Mutating a minibinder against a Rotaria F-box domain-containing protein

The target was the F-box domain-containing protein from Rotaria sp. Silwood1, possibly just one domain of it.

Target sequence: MIHIEHLPVEIWLLIFSYLEAYDLFQAFGNLNNYFNQLLASDSLSLNIELKHNDENHCRHSTSLFQSDSIIRRITFIKWIDTYRRGYCVQLIDNNIHKLIRLRSLTIGINRRYSWIFCRILYHLSSSLEYLSIKTAVPTK

Starting binder: MSREEQKKEFLKFLRWMKRSTKPTKEQDEIFDKIINRIENGEANIPAHIHWYPSSPKDEEEEEEEEE

Folding the sequences together gives this model.
Amino acid sequence: MIHIEHLPVEIWLLIFSYLEAYDLFQAFGNLNNYFNQLLASDSLSLNIELKHNDENHCRHSTSLFQSDSIIRRITFIKWIDTYRRGYCVQLIDNNIHKLIRLRSLTIGINRRYSWIFCRILYHLSSSLEYLSIKTAVPTK
Amino acid sequence: MSREEQKKEFLKFLRWMKRSTKPTKEQDEIFDKIINRIENGEANIPAHIHWYPSSPKDEEEEEEEEE
Repeated sequence: MIHIEHLPVEIWLLIFSYLEAYDLFQAFGNLNNYFNQLLASDSLSLNIELKHNDENHCRHSTSLFQSDSIIRRITFIKWIDTYRRGYCVQLIDNNIHKLIRLRSLTIGINRRYSWIFCRILYHLSSSLEYLSIKTAVPTK
Repeated sequence: MSREEQKKEFLKFLRWMKRSTKPTKEQDEIFDKIINRIENGEANIPAHIHWYPSSPKDEEEEEEEEE
């Protein structure tokens, strides 16, 4: 008889790779030591979404950038809301040299942050597989 | 949208940013390096540009944010 909590580690890591990091940590982050070890695995790639209209989600997601072991596992970043465009751009820029596995980026920017964006793009230009940019139509 | 159309749209965006920001000499050189890498096929980023209407609130926030 196979118990669901004894699934192979590879199967759990595959399931986790389909979840956004906030949802992943909310669902599994304080269950037991077995899941905590899986969540800390270097093999587990992390998908980060930053939703400024959800204070708890935004606070948790930005706090993940305080951990080098988490930053190096981030493969996907998506900024869903454009209202606070500066936070995402600055988080990425401050950690750009640690985002060694980042492949997919969706962000909002405006002209105030164009130099920071240029710097980010310069570092990611050879490794990025997807880029989506939300920006305001020029007034002039 | 084809890969060539995406590339052209991305280059239009980068050139627009360069013109719009009045970059310093160093910034200008980096814009040119990125543009050249993309033009020459040395960097191949599938970029998607989504334009939305400006609002007075967005402009006020740009002036009030830390710089």

All structures and binding effects described here were predicted by computation, and none was measured.

1. H50S left the modelled interface about as good as before, so the starting design remained the running best. The binder's H50 sat in a strand that paired with a target strand, hydrogen-bonding to S132, packing on K134 and making backbone hydrogen bonds with I133 and T135. Serine kept the S132 and I133 bonds but lost the rest, and the pose shifted. A small polar side chain was apparently adequate here.

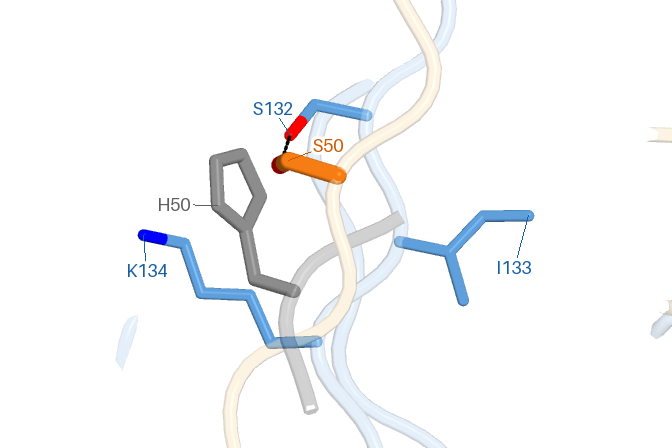
H50S beside target S132, I133 and K134, with the old side chain in gray, the new one in orange and target residues in blue. Throughout, dashed lines are the polar contacts of just the one model drawn; the text follows the consensus of the predictions, so the two can differ.

2. L14S with Y52F was expected to hurt, and the pair was dropped. In the binder's first helix, L14 had packed on target L121. In its strand, Y52 had lain against target K134, T135 and A136 and paired through its backbone with T135 and V137. The variant could not be placed reliably on the target, so there were no new contacts to explain the decline or assign it to either mutation.

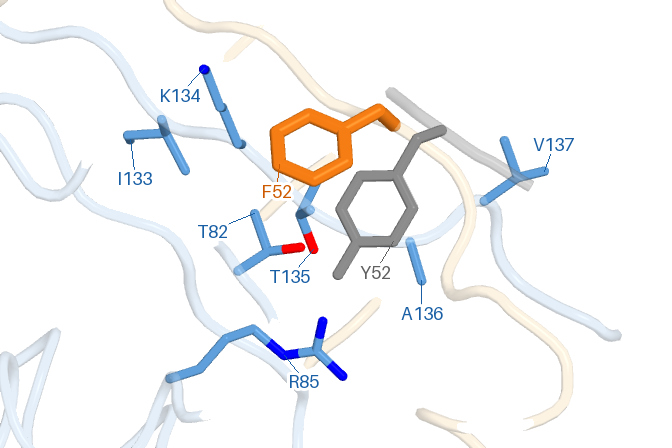
Y52F near target R85 and K134 to V137, with the variant laid onto the earlier design's pose.

3. F10I with L14E made little difference to predicted binding and was not kept. The binder's F10, also in the first helix, had packed on target L121 and L131, whereas the smaller isoleucine only grazed L121. Glutamate at 14 made no lasting target contact. Meanwhile binder W16 and N44 picked up hydrogen bonds to the target backbone, which may have compensated. Since leucine could be given up here, its loss alone was an unconvincing explanation for the previous variant.

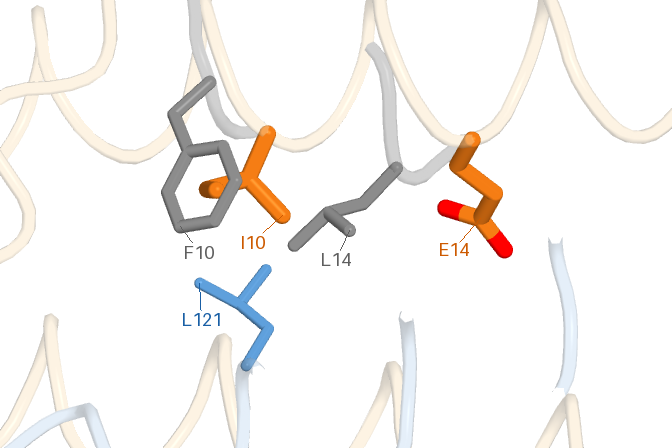
F10I and L14E near target L121, with the old binder laid onto the new pose.

4. R37E with H50V was expected neither to help nor to hurt, and the running best stood. From the second helix, binder R37 had packed on target Y122 and hydrogen-bonded to S125, which the shorter glutamate hardly reached. Valine at 50 lost the hydrogen bond to target S132 but kept the K134 packing and the backbone pairing with I133 and T135. Valine suits strands, and neither side-chain hydrogen bond appeared essential.

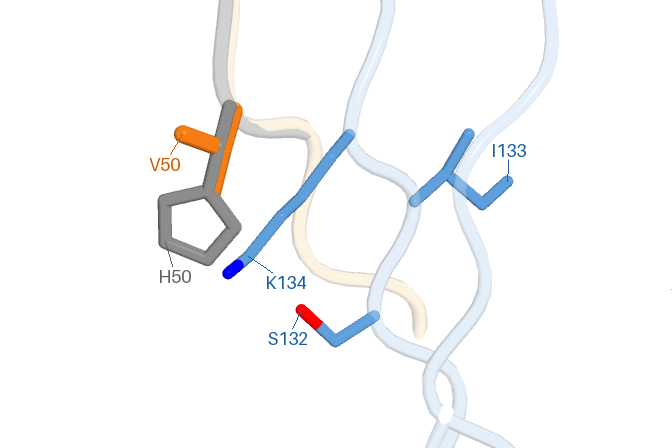
H50V beside target S132, I133 and K134.

5. With I49M, the modelled interface deteriorated, and the mutation was discarded. Binder I49 had packed on target I133 from the middle of the paired strand. The methionine variant had no dependable binding pose, so any reason is an inference. Isoleucine is β-branched and favors strand geometry, and the longer, more flexible methionine may have supported the pairing less well despite also being hydrophobic.

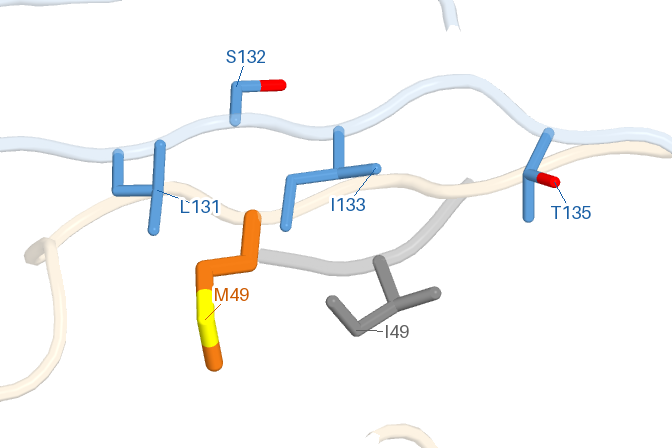
I49M near target L131, S132, I133 and T135, with the variant laid onto the earlier design's pose.

6. E63T was predicted to be roughly neutral and was set aside. Position 63 lay in the third helix, within the binder's acidic tail, and neither glutamate nor threonine held a steady contact with the target. Nearby, binder E61 traded a backbone hydrogen bond to target R112 for a salt bridge with R84, suggesting that the tail had more than one way to lie among the target's arginines.

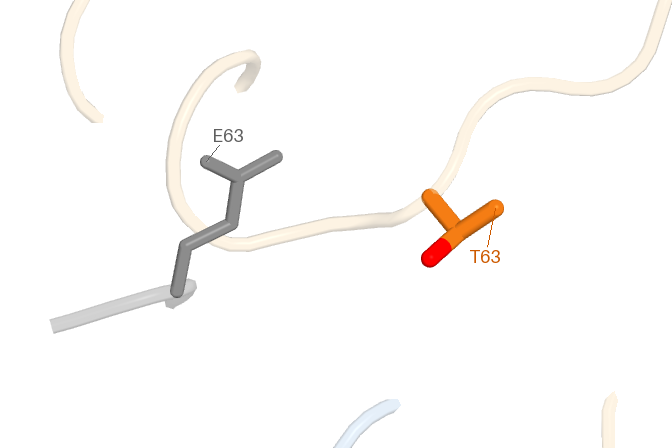
E63T, with the old binder laid onto the new pose and no target residue close enough to be drawn.

7. E61I with E65A came out about level with the running best in the prediction, and was not adopted. Both binder tail residues had engaged target R112, E61 through a backbone hydrogen bond and E65 through packing and a salt bridge. Neither replacement could form a salt bridge, but the variant's placement was uncertain, making this weak evidence that the charges were dispensable.

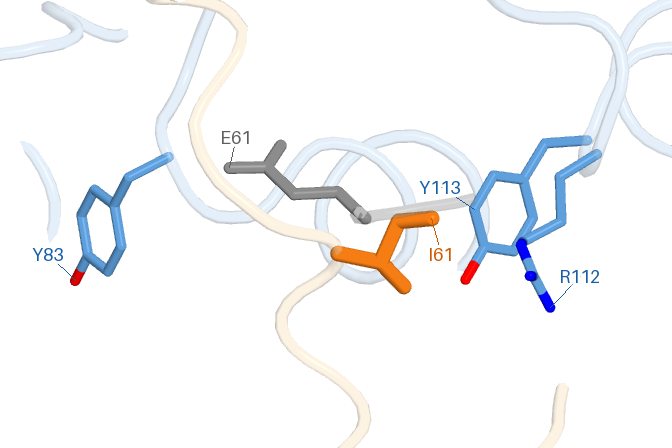
E61I near target Y83, R112 and Y113.

8. The modelled interface improved with W16Y and H48E, and this variant became the running best. In the first helix, binder Y16 packed on target P138 as tryptophan had, an aromatic ring being a natural partner for proline. In the strand, E48 kept the histidine's packing on target Y130 and its backbone pairing with L131 and I133, and added a hydrogen bond to Y130. A carboxylate is a good acceptor for a tyrosine hydroxyl, so that bond was a plausible source of the gain, although the mutations were never tested separately.

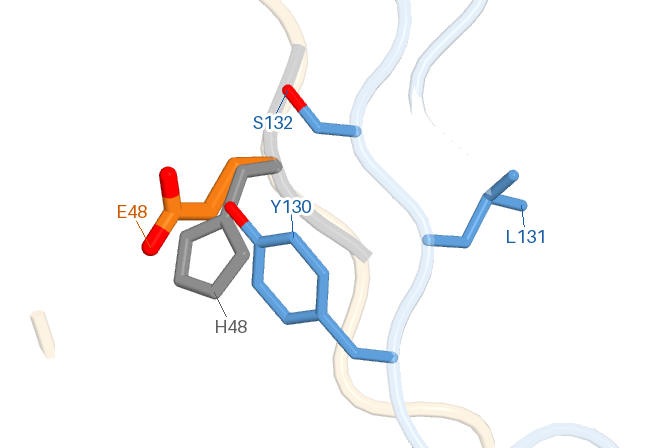
H48E beside target Y130, L131 and S132.

9. E65S with E66P had no clear effect on the modelled interface, and both were left behind. In the running best, binder E65 only brushed target R112, and serine did the same. E66 had packed on R112, while proline made just a glancing contact. The end of the tail seemed too loosely attached for the loss of these charges to matter much.

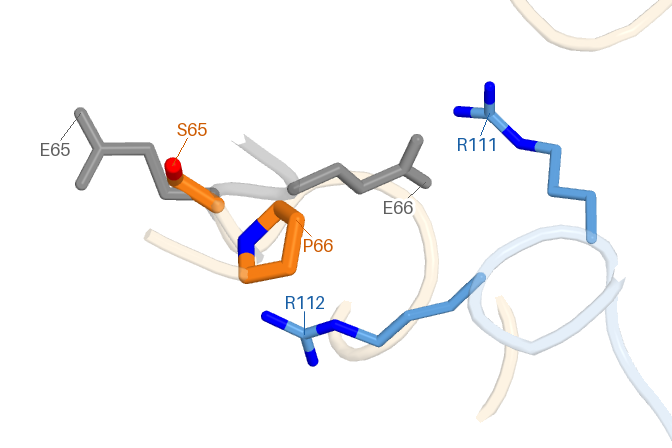
E65S and E66P near target R111 and R112.

10. S20D was not expected to change binding appreciably, so the running best was retained. Binder S20, in the loop after the first helix, had packed on target R111. Aspartate might have paired with that arginine, but it scarcely made contact and formed no salt bridge. Elsewhere, binder T21 met R111 and I30 moved from target Y122 to R119, while binder F13 and L14 lost their packing on target F117 and L121, respectively.

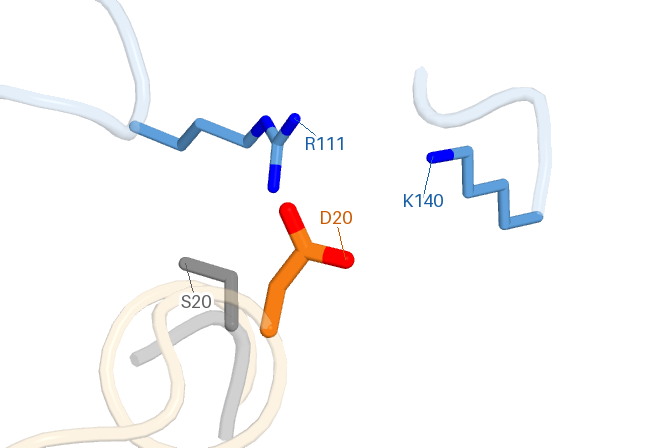
S20D near target R111 and K140.

11. Q27K was expected to help a great deal and was carried forward as the running best. In the binder's second helix, glutamine and lysine both packed on target W115. Lysine can lay its methylenes along an indole ring and offer a cation–π interaction, which may be why it suited this spot. Binder T21 also gained a hydrogen bond to target S114, and binder D58 packed on target A136. The other shifts, at binder F13, L14 and I30, matched those seen with the neutral S20D. The contacts did not fully explain so large a gain.

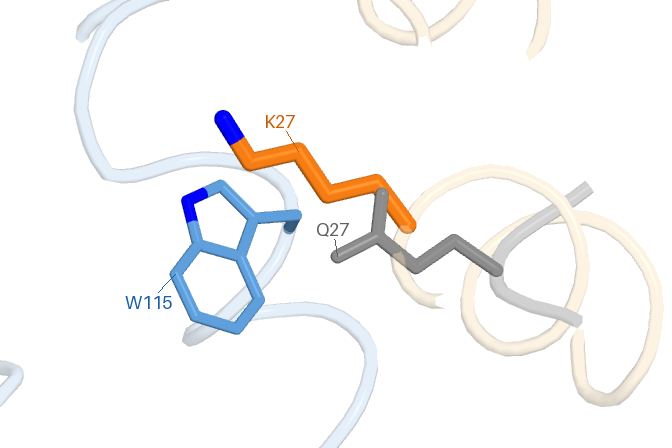
Q27K beside target W115.

12. F31Y with P46I improved the modelled interface further, and both joined the running best. Binder F31, in the second helix, had packed on target S114, W115 and C118. Tyrosine packed on S114, F117 and C118 and hydrogen-bonded to both the side chain and backbone of S114. At the start of the binder's strand, I46 kept the backbone bond with target L131, added one with E129, and packed on Y130 instead of E129. Unlike proline, isoleucine has a backbone NH to donate, which probably extended the pairing. Either mutation, or both, could have supplied the gain.

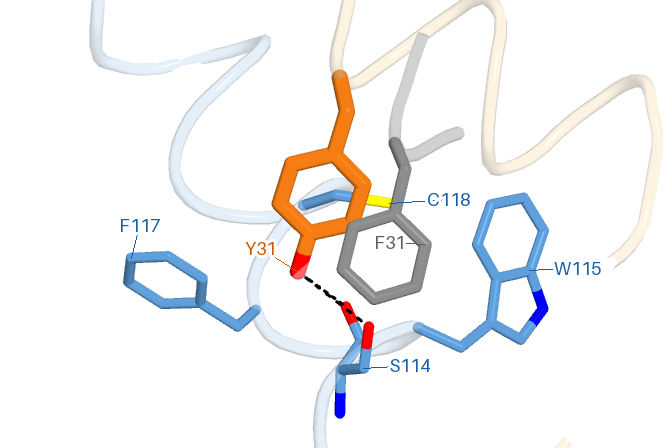
F31Y among target S114, W115, F117 and C118.

13. Y52R with E65A left predicted binding essentially unchanged and was not taken up. Binder Y52 had by now acquired a hydrogen bond to target R85. Arginine lost that bond and the packing on K134 and T135, but still touched A136 and paired with the backbone of T135 and V137. In the tail, alanine packed on target R112 as glutamate had. The backbone at 52 seemed to matter more than the ring.

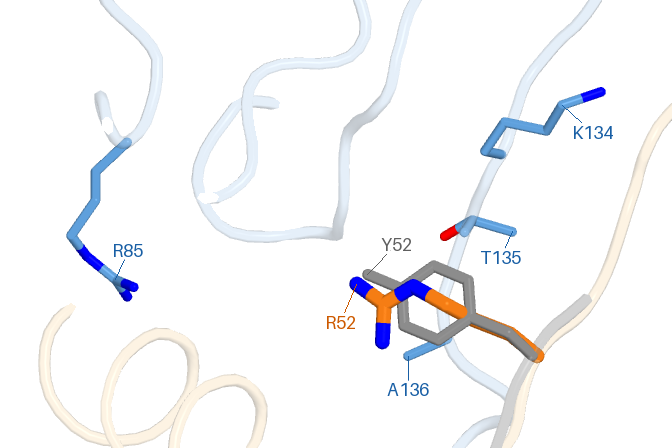
Y52R near target R85, K134, T135 and A136.

14. The modelled interface held about steady with I46R and E62I, leaving the running best in place. Binder R46 reproduced the isoleucine's backbone bonds with target E129 and L131 and its packing on Y130, as would be expected if the backbone NH was what counted. In the tail, I62 gave up the glutamate's salt bridge with target R111 and packed on N110 instead, at no evident net cost.

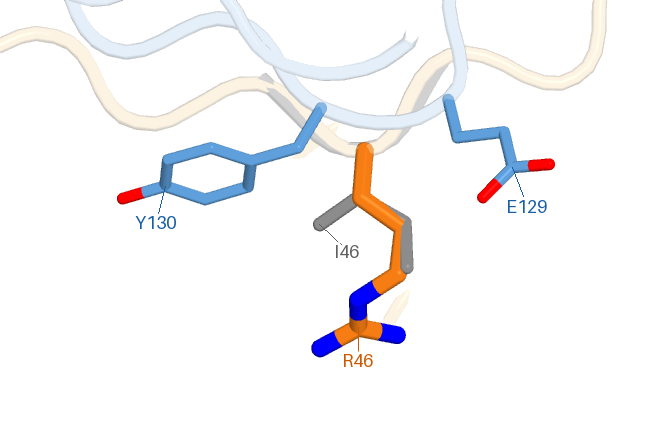
I46R beside target E129 and Y130.

15. E65L was expected to do neither good nor harm, and it was not retained. The binder's glutamate had packed on target R112, and leucine packed on both R111 and R112, presumably along their aliphatic stems. A few contacts lapsed elsewhere, including binder M17 on target I109. This tail position again showed no clear preference in side chain.

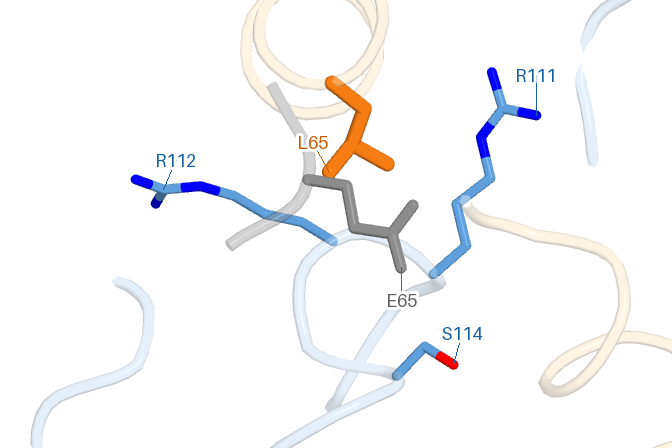
E65L near target R111, R112 and S114.

16. Y31F with E65A made the modelled interface deteriorate, so the running best kept its tyrosine. Without the hydroxyl, binder residue 31 lost its hydrogen bonds to target S114 and packed only on C118. Binder M17 also lost its backbone bond to S114, while A65 still touched target R112. E65A had appeared in earlier neutral variants, so the missing hydroxyl was the likelier cause, though Y31F was not tested alone.

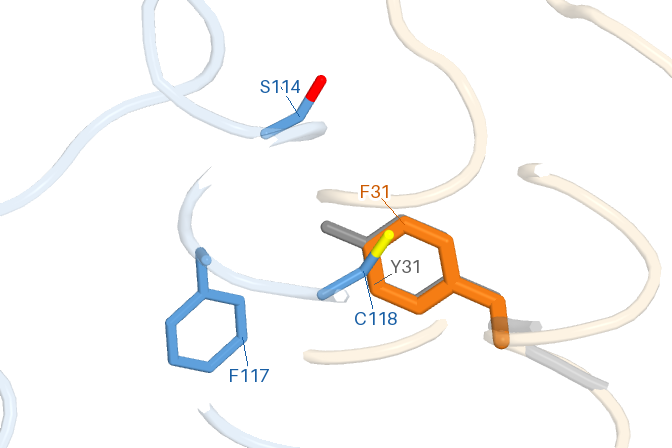
Y31F near target S114, F117 and C118.

17. Y52M with E64N produced no real change in the modelled interface and was passed over. Binder M52 kept the backbone pairing with target T135 and V137 but none of the tyrosine's side-chain contacts. In the tail, N64 made a backbone hydrogen bond to target R112 in place of the glutamate's salt bridge. With both arginine and methionine tolerated at 52, the tyrosine hydroxyl was no ready explanation for the decline in variant 2 either.

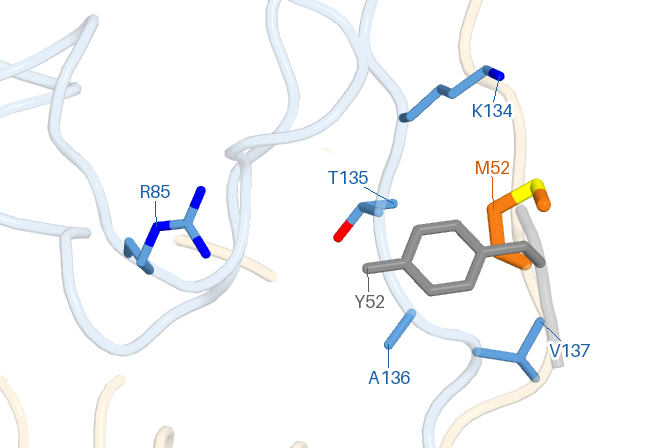
Y52M near target R85 and K134 to V137.

18. I46L was predicted to bind about as well as the running best and did not replace it. The binder's leucine made the same backbone bonds with target E129 and L131 and the same contact with Y130. Isoleucine, arginine and leucine had now all served here, supporting the idea that this position contributed mainly through its backbone.

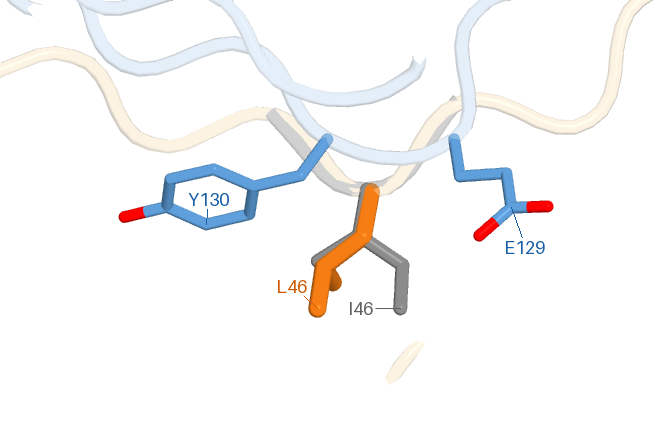
I46L beside target E129 and Y130.

19. M17E with E26R was expected to hurt severely, and the running best was kept. From the end of the first helix, binder M17 had packed against target I109, N110, R111, S114 and F117, with a backbone hydrogen bond to S114. Glutamate only skimmed S114, and neighboring binder residues F13, L14 and Y16 lost contacts too. In the second helix, R26 packed on target W115 as glutamate had. Putting a charge into the partly hydrophobic site of M17 was the more probable cause, but the charge reversal at 26 could not be excluded.

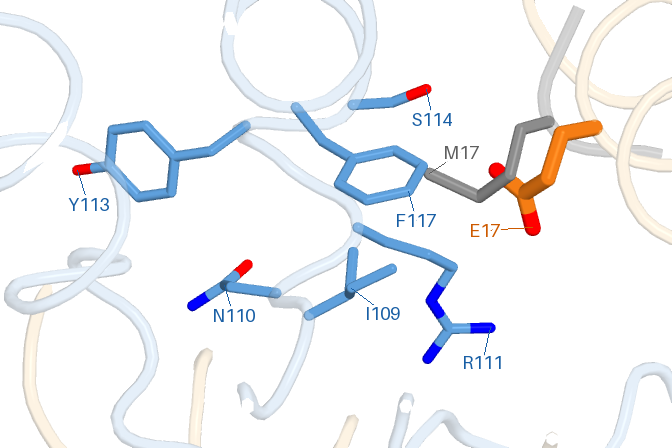
M17E near target I109, N110, R111, Y113, S114 and F117.

The best design overall was variant 12, carrying W16Y, Q27K, F31Y, P46I and H48E. Its interface was predicted with confidence and was expected to be far better than that of the starting binder.

Final binder: MSREEQKKEFLKFLRYMKRSTKPTKEKDEIYDKIINRIENGEANIIAEIHWYPSSPKDEEEEEEEEE

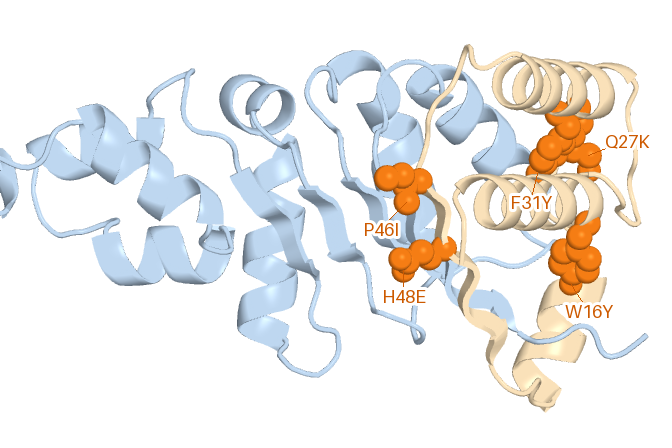
The whole final complex, with the target in pale blue, the binder in pale orange and the side chains that differ from the start as orange spheres.

For this target, the predictions favored a binder strand, residues 46 to 52, paired with the target backbone from E129 to V137. That strand did best with a backbone NH available at 46 and with isoleucine at 49 against target I133. Glutamate at 48, bonding to target Y130, was favored together with tyrosine at 16 against target P138. The side chains at 46, 50 and 52 had considerable latitude.

The predictions also favored binder helices covering the target surface from I109 to Y122, with methionine at 17 against I109 and F117, lysine at 27 on W115, and tyrosine at 31 to combine ring packing with hydrogen bonds to S114. Binder I30, I34 and W51 supplied further nonpolar packing but were never varied. The acidic tail lay among target arginines, yet no change to it brought a predicted gain.

The choices to avoid, going by the predictions, were proline at 46 as a likely limit on strand pairing, methionine at 49, a return to glutamine at 27, the L14S and Y52F combination, and probably both a charge at 17 and the loss of the hydroxyl at 31.